The starting design is a 92-residue minibinder that rests mainly on its first two helices against S-adenosylmethionine tRNA ribosyltransferase from Dothideomycetidae.

Target sequence, possibly a single domain: MSDDGAADDDHVGTILKRRLEDFLRQRHPPKTFCPSEVARALTAEELQQLGYAQWRDAMPAVREIAWDLRQNGQCEILQKGQSIDDVDLDEVRGPIRIRRVGD

Starting design: NPISDEALYQFIYDVLGESEKNGLKVVEEDKAEKGGVISKDQASDALELFSKASNKEELDKVINELKEKYKNYKGVQLFLKLAEKKRDKYFQ

The predicted pose of the binder on its target:
């Protein structure tokens, strides 16, 4: 009972992370994608499970998970065609692109 | 006149919102047809090019390039027409 909130957070992160990892698997370098593509791929059922009224509500969480995956070495994040290395997520302004690392 | 990072982000959001209102659906590459839909790769390509624009002139060039690249894809042409409407609304 005391862990219900933690389980909900894990469930939310799992859905979004799985979607983002699907995009990483499907989009082969040098192709990129942006967080909005991931958010817009959420089904109505997934949006409801996440507690979102619309895909835009998922955007902050998708950006955070992309940043976590970058820290783990799974992707790079780009602006204007350049990988960004020395900024925190909260300092990033404007559109970003995500590109899988490896293979 | 430079396009600020925030204005570009808002432009992209509004184009996506407008495409949804017009019933433009994103599909897999093997289901992309020349009307009413846009593939994941086509949408991603357009959004990437939009994201690189630093001013209205660059955005105009990107839109025109995409109109030629995808001239046979009605869904992409609709998407780009909606982008032109938002460009005209936000940028002079």
């Amino acid at each position: 009972m005391s862990d219900d909130g933690a389980a909900d957070d894990d469930h939310v992160g799992t859905i979004l992370k799985r979607r983002l990892e699907d995009f990483l698997r499907q989009r082969h370098p040098p192709k990129t994608f942006c967080p909005s593509e991931v958010a817009r791929a959420l089904t109505a059922e997934e949006l409801q499970q996440l507690g979102y009224a619309q895909w835009r509500d998922a955007m902050p969480a998708v950006r955070e998970i992309a940043w976590d995956l970058r820290q783990n070495g799974q992707c790079e994040i780009l602006q204007k065609g350049q990988s960004i290395d020395d900024v925190d997520l909260d300092e990033v302004r404007g559109p970003i692109r995500i590109r899988r690392v490896g293979d | 006149n430079p396009i600020s990072d925030e204005a570009l982000y808002q432009f992209i959001y509004d184009v996506l919102g407008e495409s949804e209102k017009n019933g433009l659906k994103v599909v897999e590459e093997d289901k992309a047809e020349k009307g009413g839909v846009i593939s994941k790769d086509q949408a991603s390509d357009a959004l990437e090019l939009f994201s690189k624009a630093s001013n209205k002139e660059e955005l105009d060039k990107v839109i025109n390039e995409l109109k030629e690249k995808y001239k046979n894809y009605k869904g992409v042409q609709l998407f780009l027409k909606l982008a032109e409407k938002k460009r005209d609304k936000y940028f002079q």

All structures here, and all judgments of how a mutation affects binding, are computed rather than measured.

On binder helix 1, L8, Y9 and I12 gather around target P95, while Y13, L16 and E20 lie against target W55. On binder helix 2, D41 pairs with target R27 and K31, and S44 and E48 meet target T32 and R97. The end of that helix and the following loop reach target K80. Mutations are always in the binder, and each variant is built on and compared with the reference, the best design so far.

## Variant 1: A43->E

Binder A43, on helix 2, has no lasting contact with the target. Predicted binding by the A43->E variant resembles that of the reference. The glutamate forms a salt bridge with target R40, but the pairing may only repay the cost of taking the charges partly out of water. The starting design remains the reference.

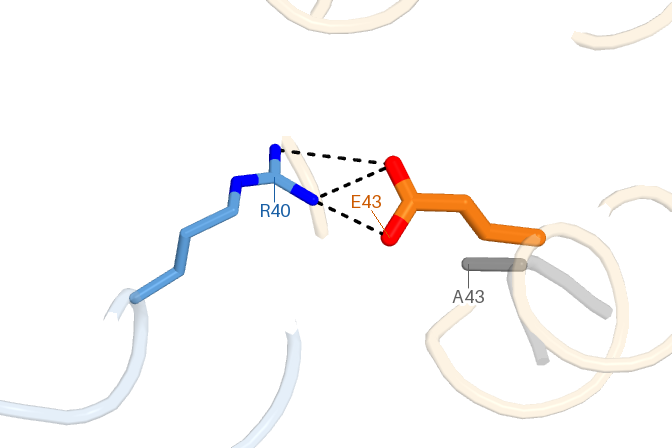
A43->E beside target R40, with the old side chain in gray, the new one in orange and the target in blue. These views use one predicted model apiece and draw its polar contacts as dashes; the text counts only contacts that most of the models share.

## Variant 2: I12->F and A53->S

Binder I12, on helix 1, rests against target P95, and binder loop residue A53 hydrogen-bonds through its backbone to target K80. What this pair does, basically, is sharply reduce predicted binding. No reliable bound arrangement emerges, and neither mutation is kept. A phenyl ring may be too large for the space beside target P95, though the serine's effect cannot be separated out.

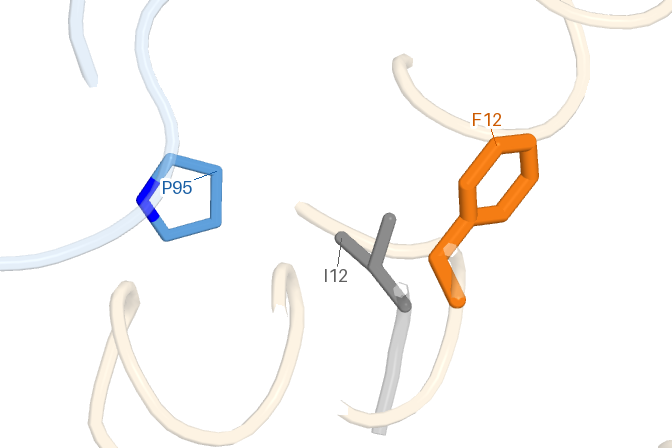
I12->F near target P95, with the variant laid onto the reference pose.

## Variant 3: L8->D and K52->Q

Binder L8 touches target P95, while binder K52, at the end of helix 2, lies along target K80. When binding to the target is assessed, this variant is predicted to bind far less strongly than the reference. It cannot be placed with confidence and is dropped. Putting a carboxylate against the nonpolar proline ring is a plausible cause, although losing the lysine could also matter.

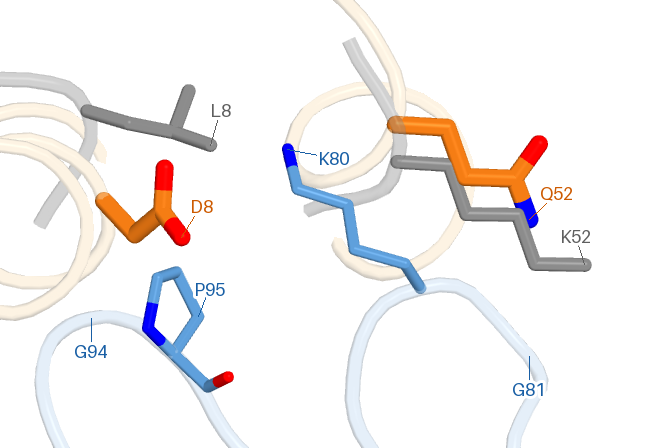
L8->D and K52->Q superimposed on the reference pose, near target K80, G81, G94 and P95.

## Variant 4: D5->P and S44->D

Binder D5, early in helix 1, leans on target R93. Binder S44 hydrogen-bonds to target R27, E37 and R97 and to the backbone of target T32. In the presence of D5->P and S44->D, modelled binding appears greatly diminished. The complex is too uncertain to read contacts from. Aspartate may repel target E37, and proline may disturb the helix. Both are discarded.

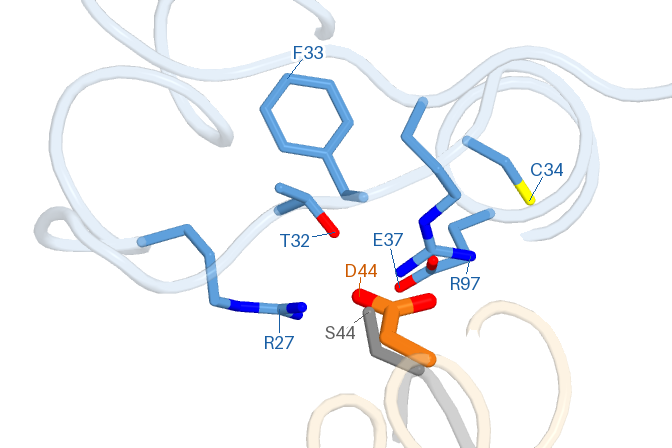
S44->D overlaid on the reference pose, among target R27, T32, E37 and R97.

## Variant 5: S19->A and S44->Q

Binder S19, on helix 1, only grazes target R40, whereas binder S44 sits within its hydrogen-bond network. Computed binding by this variant trails far behind that of the reference, which stays in place. No trustworthy pose results. Glutamine can form hydrogen bonds, but it is probably too long to make them where serine does. A contribution from the alanine is not excluded.

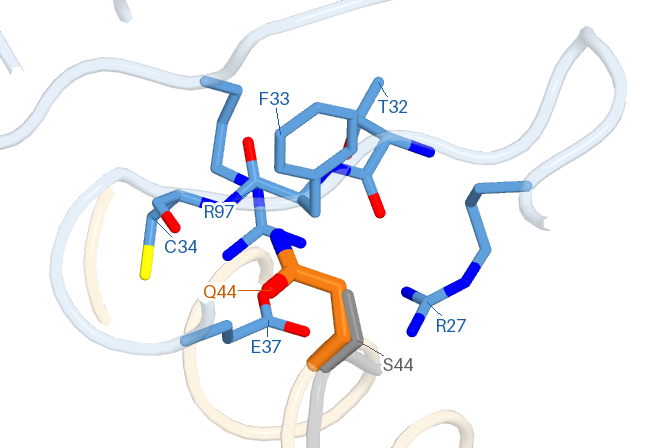
S44->Q laid onto the reference pose, with target R27, T32, E37 and R97.

## Variant 6: E20->L

Binder E20 lies against target R40 and W55, forming a salt bridge with the arginine and a hydrogen bond with the tryptophan. The predicted effect of E20->L is a steep loss of binding. The binder finds no dependable placement, and the mutation is dropped. Leucine can supply nonpolar contact but neither polar interaction, which suggests that the carboxylate is what this site needs.

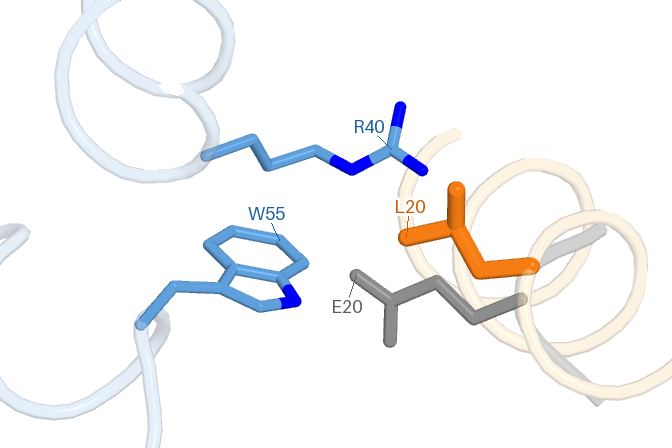
E20->L superimposed on the reference pose, next to target R40 and W55.

## Variant 7: L47->Y

Binder L47, on helix 2, lightly brushes target C34, S36, E37 and R97. Assessed against the target, the L47->Y variant is expected to bind much more weakly than the reference. Its bound position is unresolved, and leucine stays. Light contact need not mean spare room: the leucine probably occupies a gap too tight for a rigid aromatic ring.

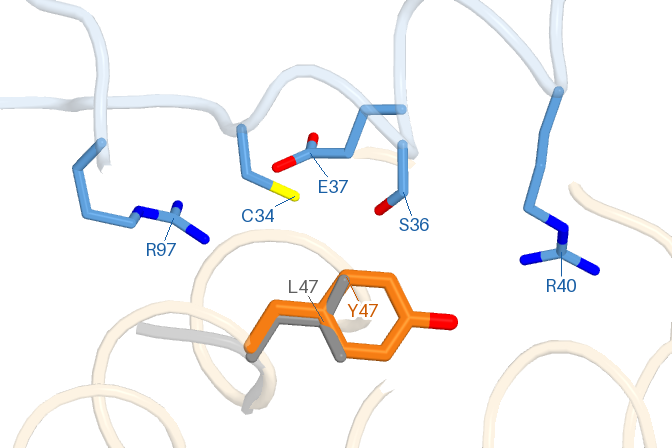
L47->Y overlaid on the reference pose, near target C34, S36, E37, R40 and R97.

## Variant 8: Y9->W

Binder Y9 lies over the target loop at G94 and P95. With Y9->W present, predicted binding appears diminished. The new contacts are uncertain, but the broader indole may fit this loop less well than the tyrosine ring. The reference is unchanged.

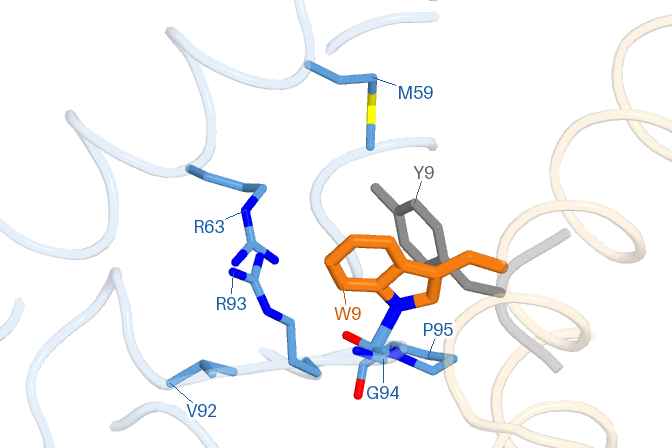
Y9->W with target M59, R63 and the loop from V92 to P95.

## Variant 9: K40->R and A43->E

Binder K40, on helix 2, skims target Q26, R27 and E37, and binder A43 has no steady partner. Predicted binding by this variant surpasses that of the reference, and both mutations are carried forward.

The new binder R40 makes only glancing contact with target F23, E37 and A41. Binder E43 again forms a salt bridge with target R40, while binder Y13 loses its packing against target W55. Since A43->E alone makes little difference, the gain seems to need K40->R, either by itself or together with the glutamate. The arginine's faint contacts do not explain why.

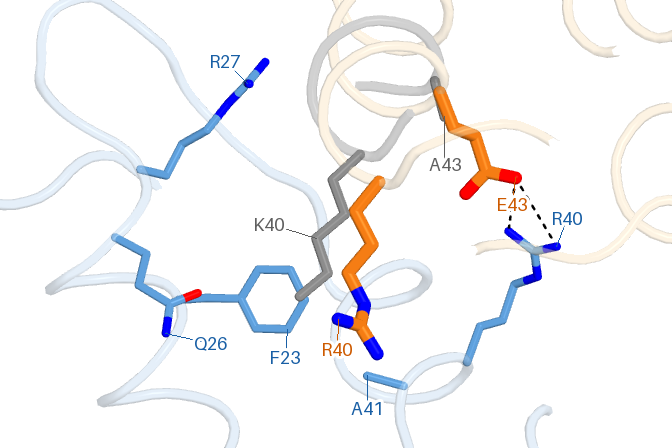
Binder mutations K40->R and A43->E facing target F23, Q26, R27, R40 and A41.

## Variant 10: E48->D

In the new reference, binder E48 forms a salt bridge with target R27, hydrogen-bonds to target T32 and rests against target R97. What E48->D does, basically, is boost predicted binding, so this variant becomes the reference.

Aspartate gives up the links to target R27 and T32 but stays against target R97, now with a salt bridge. Elsewhere, binder Y13 gains a backbone hydrogen bond to target R56, and binder K52 settles against target K80. The shorter side chain probably positions the same charge better for target R97, and may let the whole binder seat more comfortably.

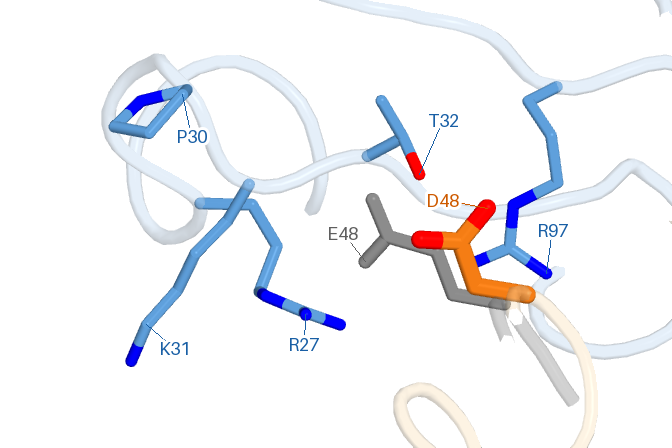
E48->D with target R27, P30, K31, T32 and R97.

## Variant 11: S44->R and D48->Y

Binder S44 retains its hydrogen bonds, and binder D48 pairs with target R97. Evaluated for binding, the variant is predicted to hold the target far less tightly than the reference does. No credible complex emerges, and the pair is dropped. Arginine would bring bulk and positive charge close to target R27 and R97, while tyrosine removes a salt bridge, so either could be responsible.

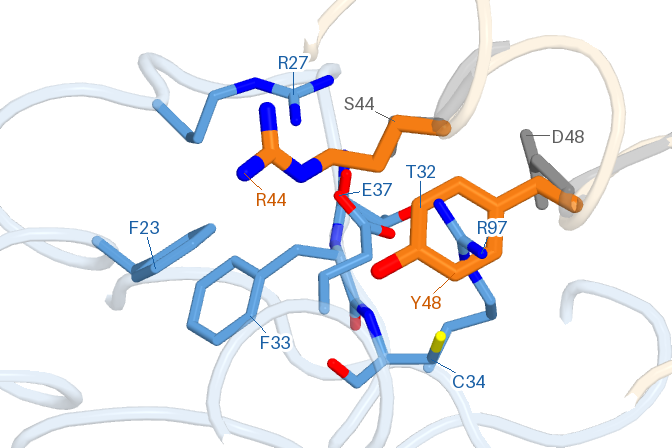
S44->R and D48->Y laid onto the reference pose, near target F23, R27, T32, E37 and R97.

## Variant 12: S44->F and D48->E

These mutations replace the same binder residues, both in contact with target R97, and return position 48 to glutamate. In their presence, computed binding appears severely diminished. The pose is indeterminate, and neither is kept. Earlier references form a complex with binder E48, so suspicion falls mainly on phenylalanine crowding the serine's polar site, though it is not tested alone.

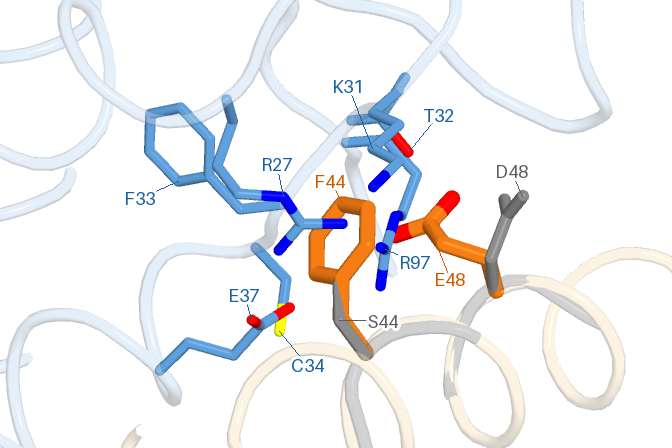
S44->F and D48->E superimposed on the reference pose, near target R27, K31, T32, E37 and R97.

## Variant 13: Y9->E and S54->E

Binder Y9 covers target G94 and P95, and binder S54, in the loop after helix 2, just reaches target K80. Modelled binding by this variant exceeds that of the reference, and both mutations are carried forward.

Binder E9 keeps the contact with target G94 and P95 and adds a salt bridge to target R63. Binder E54 lies along target K80 and pairs with its charge. Salt bridges also appear from binder E6 to target R93 and from binder D14 to target R56. Added negative charge likely suits this basic surface, but the gain cannot be assigned to either glutamate alone.

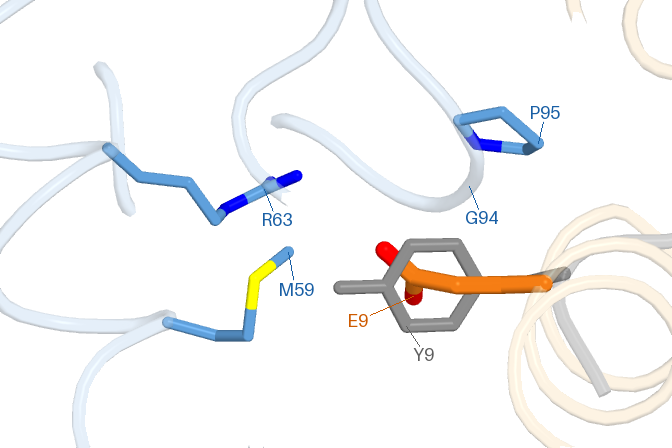
Y9->E with target M59, R63, G94 and P95.

## Variant 14: L8->H and E43->K

Binder L8 sits against target P95, and binder E43 pairs with target R40. The predicted effect of these mutations is to cut binding heavily, and both are discarded.

Histidine still touches target P95, but lysine finds no steady partner. Binder D5, Y13 and L47 pick up contacts with target G94, S36 and E37, respectively. Meanwhile binder E6 loses target R93, and binder E20 loses its hydrogen bond to target W55. Repulsion between the lysine and target R40, a more polar neighbor for the proline, or both may be to blame.

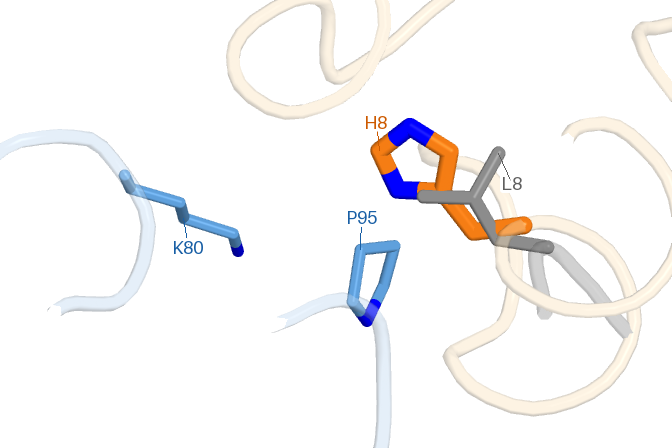
L8->H beside target K80 and P95.

## Variant 15: D5->E and S44->E

Binder D5 contacts target R93, and binder S44 links target R27, T32, E37 and R97. On assessment, this variant is expected to bind far more weakly than the reference, and it is set aside.

The binder adopts a different pose, in which its E5 hydrogen-bonds to target S36 and pairs with target R40, while its E44 merely grazes target D90. Binder E6 loses target R93, and binder Y13 loses its backbone bond to target R56. The new contacts probably reflect displacement, perhaps because glutamate cannot fit the serine's site.

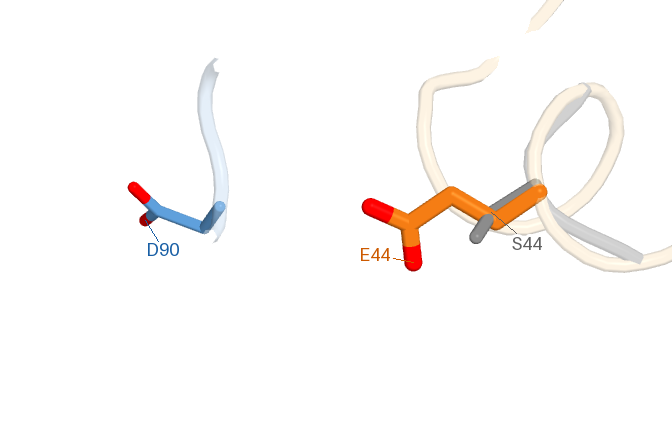
S44->E near target D90, with the reference binder laid onto the new pose.

## Variant 16: E9->Q and I12->P

Binder E9 and I12 both touch target P95, and the glutamate also meets target G94 and pairs with target R63. With E9->Q and I12->P present, predicted binding appears much reduced. No convincing pose is found, and the reference stands. Proline in mid-helix probably distorts helix 1, and neutral glutamine cannot keep the salt bridge.

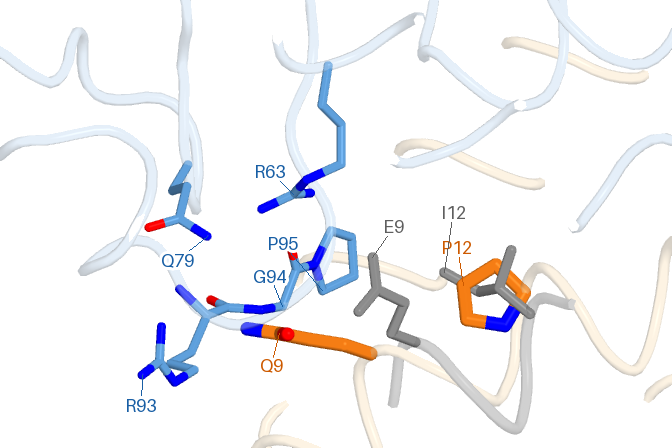
E9->Q and I12->P overlaid on the reference pose, near target R63, Q79, R93, G94 and P95.

## Variant 17: E20->Y and S51->W

Binder E20 bonds to target R40 and W55. Binder S51, on helix 2, touches target P95 and hydrogen-bonds through its backbone to target K80. Predicted binding by this variant falls far short of that of the reference, so neither mutation is kept.

Tyrosine rests on target W55 without the glutamate's polar bonds. Tryptophan keeps the backbone bond and spreads across target Q79, K80, P95 and R97. However, binder S44 loses hydrogen bonds to target T32 and R97, and binder D5 leaves target R93. The large ring may lever helix 2 out of position, adding to the cost of the missing salt bridge.

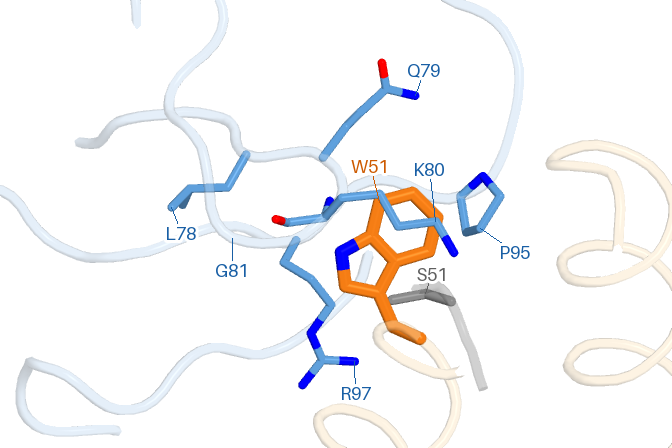
S51->W against target L78, Q79, K80, G81, P95 and R97.

## The best design and what the target favors

Variant 13 ranks highest, with predicted binding far better than the start and a confidently modelled interface. It carries Y9->E, K40->R, A43->E, E48->D and S54->E.

Final design: NPISDEALEQFIYDVLGESEKNGLKVVEEDKAEKGGVISRDQESDALDLFSKAENKEELDKVINELKEKYKNYKGVQLFLKLAEKKRDKYFQ

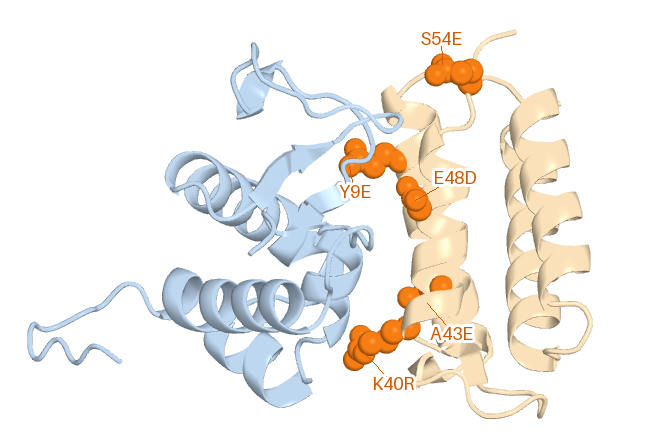
The whole final complex, with the target in pale blue, the binder in pale orange and side chains that differ from the start as orange spheres.

The predictions favor acidic side chains placed to meet this target's arginines and lysines. On helix 1, binder E6, E9, D14 and E20 pair with target R93, R63, R56 and R40, respectively. Further along, binder D41 meets target R27 and K31, and binder E43, D48 and E54 meet target R40, R97 and K80. Geometry seems to matter alongside charge: aspartate outranks glutamate at binder position 48, and the salt bridge from position 43 brings no clear gain alone. Arginine is favored at binder position 40 in the company of E43.

The predictions also favor keeping aliphatic binder L8 and I12 against target P95, binder Y13 and L16 against target W55, and a small serine at binder position 44. Every variant replacing that serine fares far worse, although each carries a second mutation. They argue against losing the carboxylate at binder position 20 and against larger aromatics at positions 9 and 47. With less certainty, because the mutations come in pairs, they disfavor bulky rings at binder positions 12, 48 and 51, polar residues at 8, positive charge at 43 and proline in helix 1.